The target is a YbjN domain-containing protein from Cupriavidus, possibly a single domain of it. The site is a mostly helical surface where hydrophobic and charged side chains sit side by side, bordered by loops.

The target sequence: MNQYAEQFKDFLEKALADPELAAVAQPGQDFEADSFRCFALQTVYGTVLIDTSYGFVNSRFVSIVTFSWLRKLGEGDLQKAVVLTVYLNQHGAMTIDSDGSFQWAFGRDDAQDKELAWRVLGHLFMGIEAQLSRLTTSF

The starting binder, a nanobody: DVQLQASGGGSVQAGGSLRLSCVASQNVSSFLLLGWYRQVPGSQRERVALILGGFIDYAGSVEGRFTISRDNAKNSIYLQMNNLKPEDSAVYYCRALNDNTYWGQGTQVTVSS

Predicted structure:
């Protein structure tokens, strides 16, 4: 895990120690599945895998943090759906927008970090809810 | 710039009901979190109910008695409070989160024995 992704993990774990946030999501144990390195959240919707990689946004090198919701589909079948993508720059700032605005700093102030954690969880849960809505309308 | 206006508080006997309303100046469907919190003087503000991306959560002390809901057409969220108890007496605040967190001004609920 690169330095920026590790800083993001530390930010999120620290924020989730707050009892209010812990009620909806908690850090899970780190695990490896096949070819990727990740850590996990245990949420009220189940397990979300957090995977890190590298990429470019507006020709700038960034870390990419991908949140994938795990859903069991009967015996042994496991569906993995991407529900949120976060982009990190080298200055400890993040965005969910691929245009590279990077307007949200993390790891600097506990109150701001708590608010940012709520924002991340809100986007994550909206992404999961969108997947649930697609499944129900498919029938 | 979002404004939240809370209303619906009042005095009620134990076992009674109240419905709190909170009107937002923006479409409530655009918020990542909507919620109701309460505060008794000398204590920290505590979560009562929240809607997070569609997930609804209640504090254990109010589960089964309180119901949070939203009406997107009226840009409002509600807290229906049934079987009220004296320990529910507090100032109730609505909360909304998007890029920023916004709080209502609060509405007093007083439950007498």
């Amino acid at each position: 895990m690169n330095q920026y992704a590790e800083q993001f993990k530390d930010f999120l774990e620290k924020a989730l120690a707050d009892p209010e946030l812990a009620a909806v999501a908690q850090p899970g144990q780190d695990f490896e599945a096949d070819s990727f390195r990740c850590f996990a959240l245990q949420t009220v919707y189940g397990t979300v895998l957090i995977d890190t990689s590298y990429g470019f946004v507006n020709s700038r090198f960034v870390s990419i943090v991908t949140f994938s919701w795990l859903r069991k589909l009967g015996e042994g079948d496991l569906q993995k759906a991407v529900v949120l993508t976060v982009y990190l720059n080298q200055h400890g700032a993040m965005t969910i927008d691929s245009d590279g605005s990077f307007q949200w700093a993390f790891g600097r102030d506990d109150a701001q970090d708590k608010e940012l954690a709520w924002r991340v969880l809100g986007h994550l849960f909206m992404g999961i809810e969108a997947q649930l809505s697609r499944l129900t309308t498919s029938f | 710039d979002v404004q939240l206006q809370a209303s619906g508080g009042g005095s009620v006997q134990a076992g009674g009901s109240l419905r709190l309303s909170c009107v937002a100046s923006q479409n409530v469907s655009s918020f990542l979190l909507l919620g109701w919190y309460r505060q008794v003087p000398g204590s920290q503000r505590e979560r009562v109910a929240l809607i997070l991306g569609g997930f609804i959560d209640y504090a254990g002390s109010v589960e089964g008695r309180f119901t949070i809901s939203r009406d997107n057409a009226k840009n409002s969220i509600y807290l229906q409070m049934n079987n009220l108890k004296p320990e529910d007496s507090a100032v109730y605040y609505c909360r909304a989160l998007n890029d920023n967190t916004y709080w209502g001004q609060g509405t007093q609920v007083t439950v007498s024995s």

Every structure and binding change here comes from computer prediction, with nothing measured in a lab. Residues are numbered sequentially along each chain, with no antibody numbering scheme.

At the start, the nanobody's CDR1 and CDR2 cover the target helix running from Trp118 to Met126, CDR3 meets the target's Glu115 and Arg119, and the framework touches its Glu20. Each trial mutates the best design so far, which we call the reference.

## Serine at 97

Does the L97S variant bind more tightly than the reference? No, it is predicted to bind far less tightly. Leu97, in CDR3, rests against the target's Trp118 and Arg119, and with serine there is no reliable model of the complex. A small polar side chain probably cannot cover the tryptophan ring and the arginine's hydrocarbon stem.

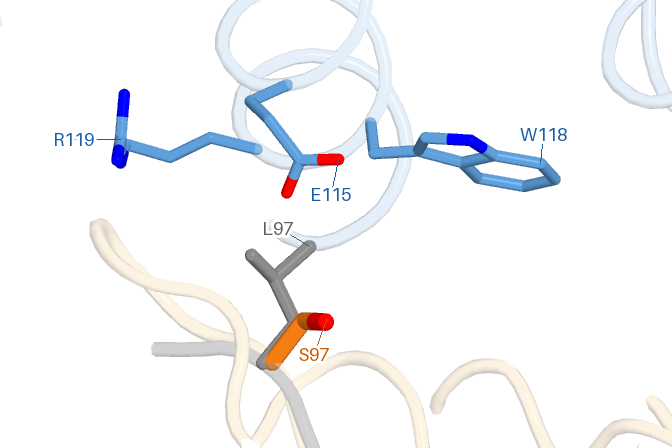
L97S laid onto the earlier pose, with the old side chain gray, the new one orange and the target's Glu115, Trp118 and Arg119 blue. Throughout, dashed lines are the polar contacts of just the one model drawn; a bond that most other predictions lack is treated as absent in the text.

## Alanine at 53

Is G53A a help or a hindrance? A large help, by the prediction. Gly53 in CDR2 only grazes the target, whereas alanine settles against the target's Phe125 and Met126. The binder's Gly54 also gains a backbone hydrogen bond to the target's Glu129, though two hydrophobic contacts nearby drop away. The methyl group plausibly fills a gap and steadies the loop. G53A joins the reference.

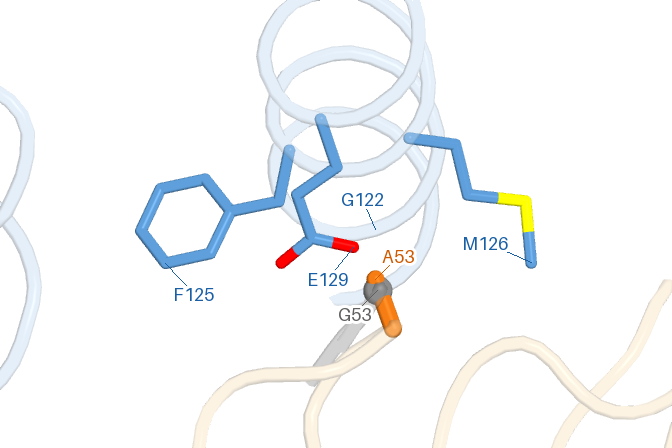
G53A with the target's Gly122, Phe125, Met126 and Glu129.

## Phenylalanine at 32

Does L32F gain or lose affinity? It loses a great deal of predicted affinity. Leu32 in CDR1 lies across the target's Arg119, Gly122, His123 and Met126, and phenylalanine keeps all but Arg119. CDR2 shifts too, gaining backbone hydrogen bonds to the target's Tyr45 while losing its hold on Leu121, Gly122 and Glu129. The ring may be too bulky to sit here without displacing its neighbours.

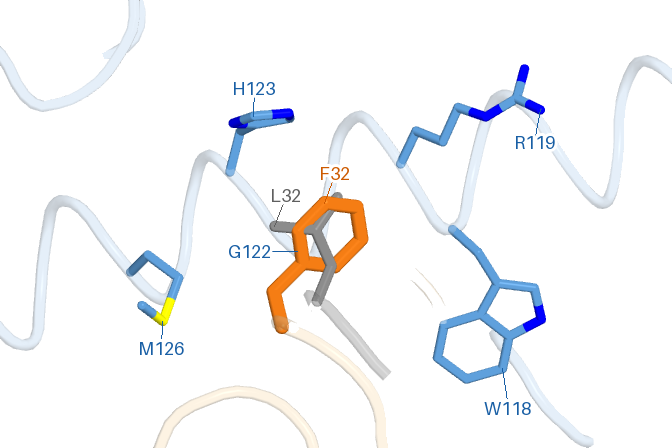
L32F beside the target's Trp118, Arg119, Gly122, His123 and Met126.

## Valine at 32

Does L32V make a better or a worse binder? A worse one, as modelled. Valine also misses the target's Arg119, presumably because it is shorter than leucine. In the framework, Tyr37 lets go of the target's Glu20, and Arg47 forms a salt bridge with it instead.

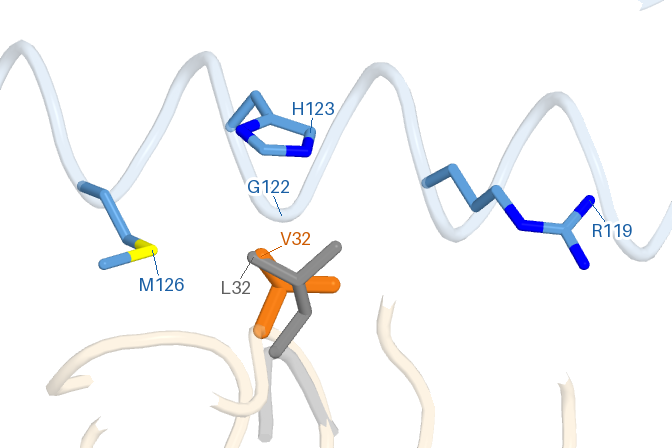
L32V with the target's Arg119, Gly122, His123 and Met126.

## Glutamate at 97

Does L97E tighten binding? No, the computed binding is far weaker. Leucine's contacts with the target's Trp118 and Arg119 give way to no dependable pose at all. A negative charge might seem a good partner for arginine, but together with the serine result, this suggests the spot needs hydrophobic cover.

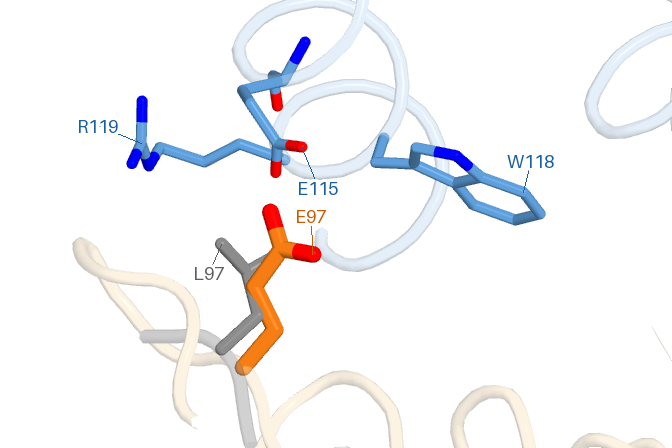
L97E near the target's Glu115, Trp118 and Arg119.

## Isoleucine at 55

What is the verdict on F55I? It is a predicted hindrance. Phe55 in CDR2 nestles among the target's Val24, Val44 and Phe125. Isoleucine keeps Val44 and picks up Tyr45 but loses the other two, and the binder's backbone hydrogen bonds to the target's Glu129 and Arg119 thin out. A branched side chain seems unable to span this patch as a ring does.

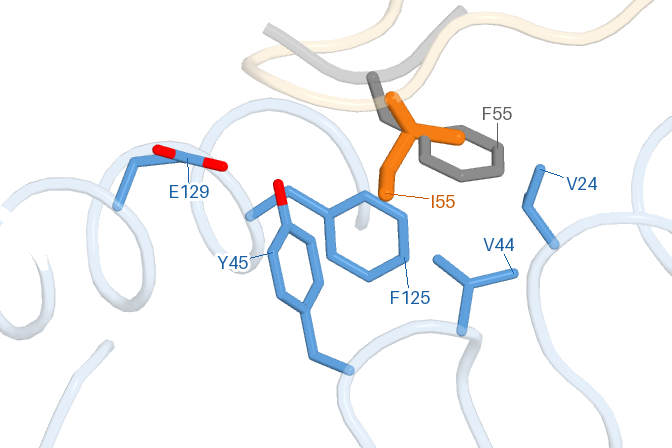
F55I among the target's Val24, Val44, Tyr45, Phe125 and Glu129.

## Tyrosine at 32, proline at 100

Which way does affinity move with L32Y/N100P? Sharply down, in the prediction. Tyr32 touches the same target residues as leucine, while proline removes Asn100's faint contact with the target's Arg119. The binder's Asp99 gains a salt bridge to Arg119, but Asn98 and Gly54 lose their backbone hydrogen bonds. Either a bulky ring or a stiffened CDR3 could be responsible, and this trial cannot separate them.

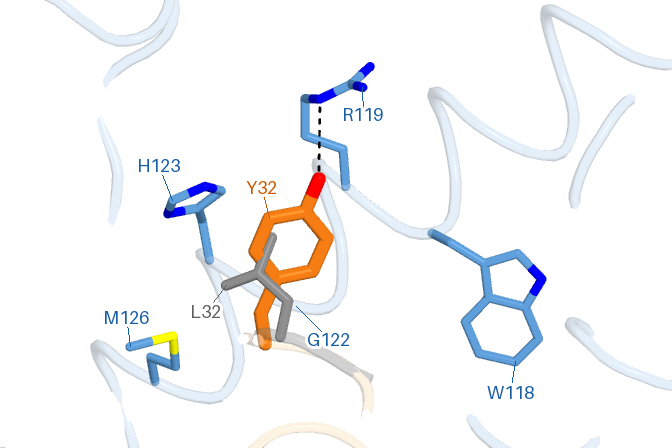
L32Y with the target's Trp118, Arg119, Gly122, His123 and Met126.

## Serine at 55

Is the binder better or worse with F55S? It is predicted to be much worse. The ring that met the target's Val24, Val44 and Phe125 is gone, and the model finds no convincing way to dock the variant. Serine probably leaves that hydrophobic patch uncovered.

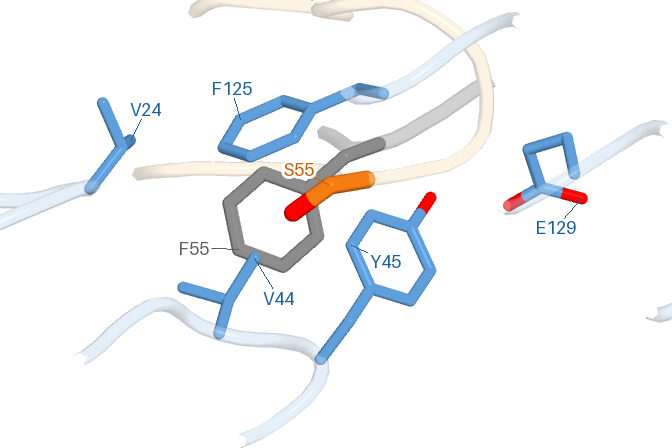
F55S with the target's Val24, Val44, Tyr45, Phe125 and Glu129.

## Leucine at 99

Does the D99L variant hold the target more tightly? No, far less tightly, according to the model. Asp99 in CDR3 makes a backbone hydrogen bond with the target's Arg119, while the leucine variant has no trustworthy pose. That bond alone does not explain the result, though aspartate may shape the loop or complement the arginine's charge.

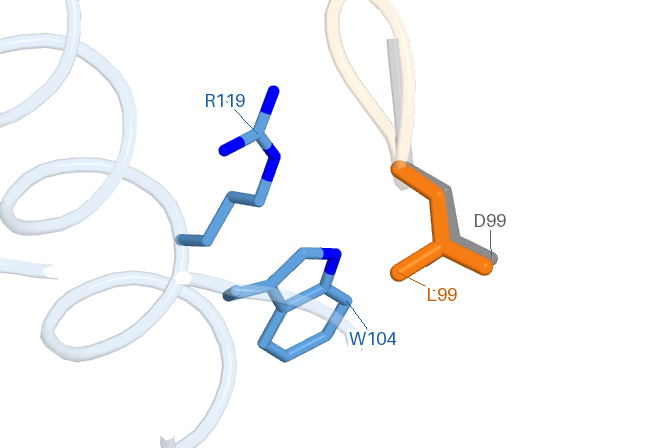
D99L laid onto the earlier pose, near the target's Trp104 and Arg119.

## Tyrosine at 55

Does F55Y help or hinder? It helps the predicted binding. Tyrosine keeps phenylalanine's contacts with the target's Val24, Val44 and Phe125, and adds one with Tyr45 plus a backbone hydrogen bond to Glu129. Keeping the ring while extending its reach seems to suit this patch. F55Y is carried forward alongside G53A.

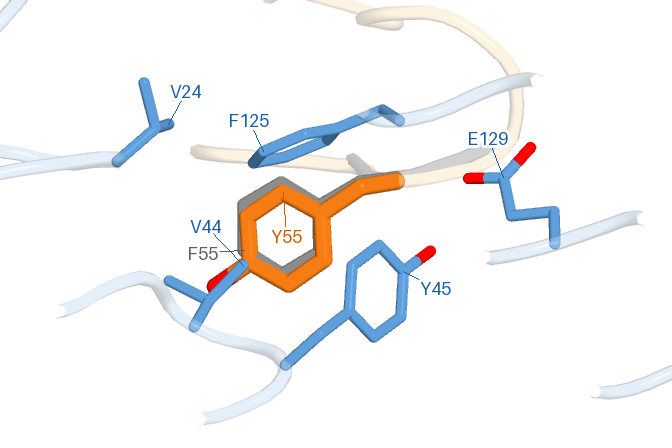
F55Y among the target's Val24, Val44, Tyr45, Phe125 and Glu129.

## Tyrosine at 57

Is affinity gained or lost with D57Y? Computed affinity falls steeply. Asp57 in CDR2 leans on the target's Val24, and with tyrosine the complex cannot be placed with confidence. There may be too little room for a large ring.

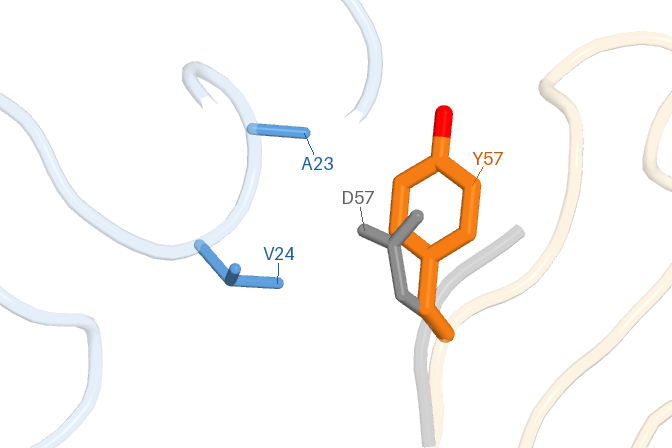
D57Y beside the target's Ala23 and Val24.

## Methionine at 52

Does L52M yield a better or a worse binder? A far worse one, by prediction. Leu52 in CDR2 sits over the target's Gly122, surrounded by Trp118, Leu121 and Phe125. Methionine keeps the surrounding residues but loses Gly122. Although CDR2 gains contacts with the target's Glu129 and Tyr45, binder residues 47, 50 and 57 all lose theirs. The hollow left by the glycine probably fits leucine's forked tip better than a flexible chain.

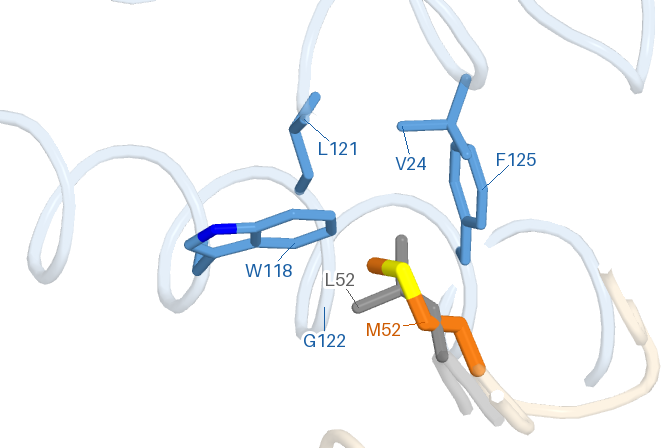
L52M with the target's Val24, Trp118, Leu121, Gly122 and Phe125.

## Asparagine at 95

Is binding tighter with R95N? No, it is expected to be much looser. Arg95 in CDR3 forms a salt bridge with the target's Glu115, whereas asparagine, short and neutral, makes no lasting contact. The missing charge pair is the likely cause.

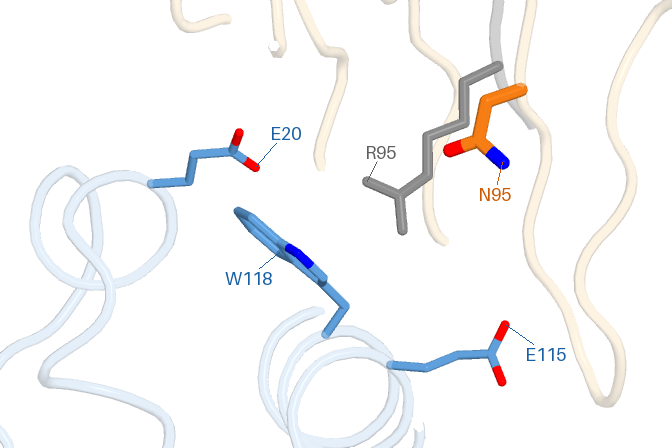
R95N near the target's Glu20, Glu115 and Trp118.

## Tyrosine at 95

Is R95Y a help or a hindrance? A major hindrance, as modelled. Tyrosine gives up the salt bridge to the target's Glu115 and finds no stable partner. The binder also loses contacts at the target's Glu20, Phe125 and Glu129. Size, it appears, cannot stand in for charge.

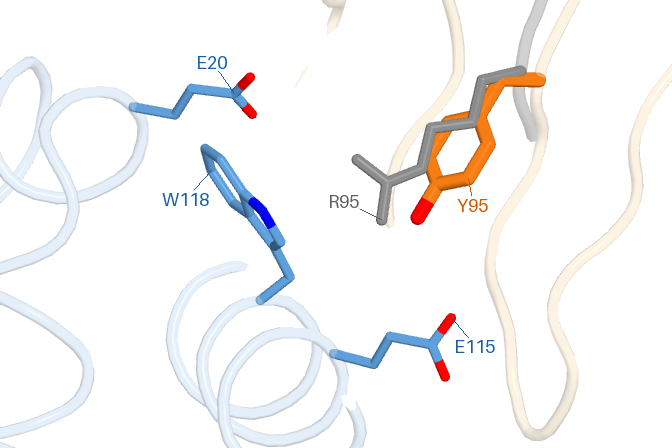
R95Y near the target's Glu20, Glu115 and Trp118.

## Phenylalanine at 50, asparagine at 57

Does L50F/D57N gain or lose affinity? It gains predicted affinity. In CDR2, Leu50 touches only the target's Trp118, while phenylalanine also reaches Glu20 and Val24. Asn57 gives up aspartate's contact with Val24 and just brushes the target's Ala23. Broader packing could explain the gain, as could removing a negative charge from an acidic neighbourhood, but neither mutation is tried alone. Both enter the reference.

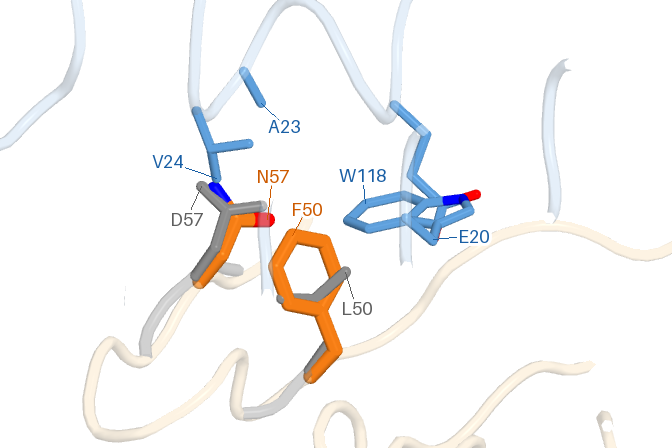
L50F/D57N with the target's Glu20, Ala23, Val24 and Trp118.

## Isoleucine at 95

Is the R95I variant a better or a worse binder? Worse, the prediction says. Isoleucine makes no persistent contact in place of the salt bridge to the target's Glu115, and the binder's Phe50 slips off the target's Glu20. Polar, aromatic and aliphatic replacements all fall short, which points to the positive charge.

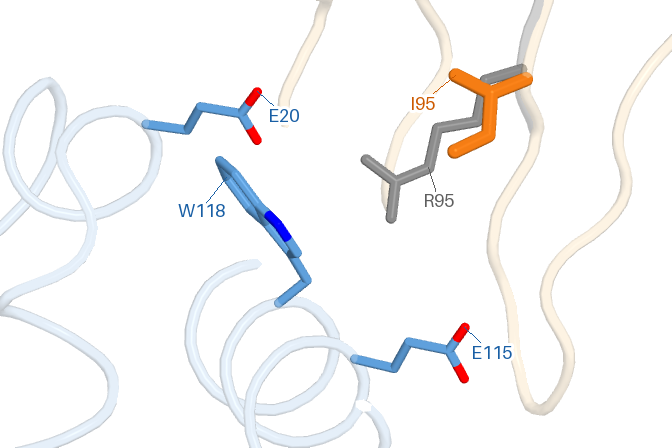
R95I near the target's Glu20, Glu115 and Trp118.

## Threonine at 55

Does Y55T strengthen binding? No, it weakens it in the model. Threonine still touches the target's Val44, Tyr45 and Phe125 but no longer reaches Val24, and the binder's Leu32 and Leu52 lose part of their grip on the helix. As with isoleucine and serine, a smaller side chain seems a poor substitute for a ring.

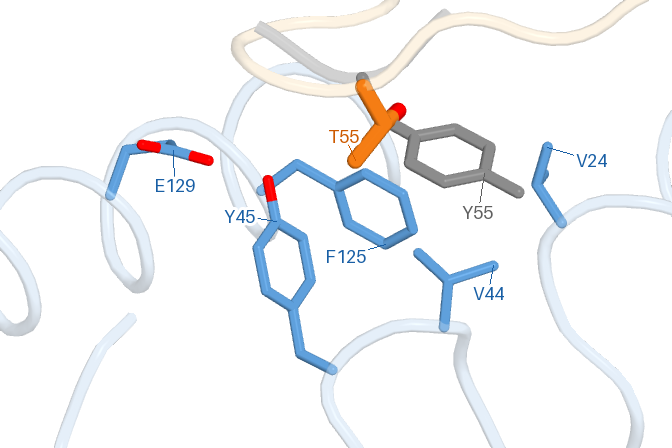
Y55T among the target's Val24, Val44, Tyr45, Phe125 and Glu129.

## Tyrosine at 52

What is the verdict on L52Y? It is predicted to hinder binding badly. Tyrosine keeps all of leucine's contacts and even hydrogen bonds to the target's backbone at Trp118 and Gly122. Yet the binder's Phe50, Gly54 and Tyr55 lose contacts with the target's Glu20, Glu129 and Phe125, respectively. The larger ring may pry the loop out of position, so a residue's own new bonds can mislead.

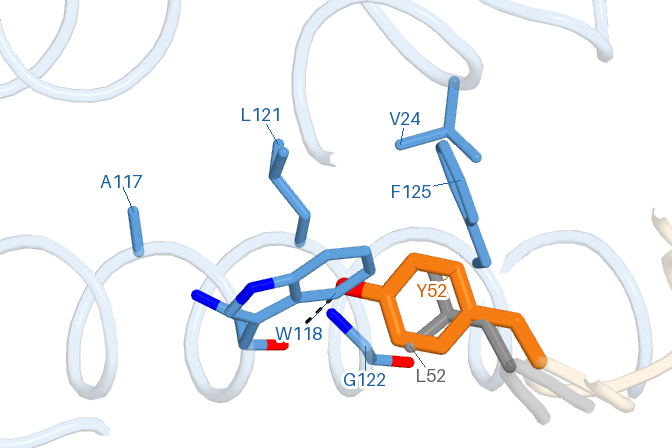
L52Y with the target's Val24, Ala117, Trp118, Leu121, Gly122 and Phe125.

## What this target wants

The best design overall is L50F/G53A/F55Y/D57N, with all its mutations in CDR2. Its interface is modelled with confidence, and it is predicted to bind far better than the start.

Its sequence: DVQLQASGGGSVQAGGSLRLSCVASQNVSSFLLLGWYRQVPGSQRERVAFILAGYINYAGSVEGRFTISRDNAKNSIYLQMNNLKPEDSAVYYCRALNDNTYWGQGTQVTVSS

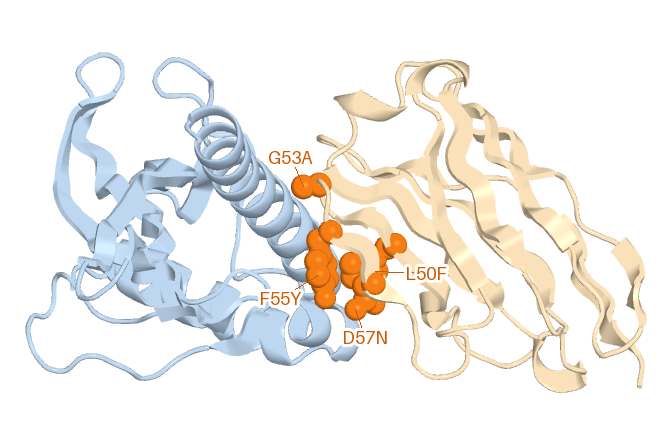
The final complex, with the target pale blue, the binder pale orange and the side chains that differ from the start as orange spheres.

The predictions favor closely fitted hydrophobic side chains along the target helix: leucine at binder positions 32, 52 and 97, and alanine at 53 against the target's Phe125 and Met126. Binder position 55 does best with an aromatic ring, preferably tyrosine, spanning the target's Val24, Val44, Tyr45 and Phe125. Phe50 and Asn57 are favored as a pair. In CDR3, the predictions support keeping Arg95 opposite the target's Glu115 and Asp99 beside its Arg119.

They argue against polar residues at binder position 97, smaller side chains at 55, neutral ones at 95, and bulky rings at 32, 52 or 57. Even valine at 32 and methionine at 52 cost predicted affinity, so shape appears to matter here as well as hydrophobicity.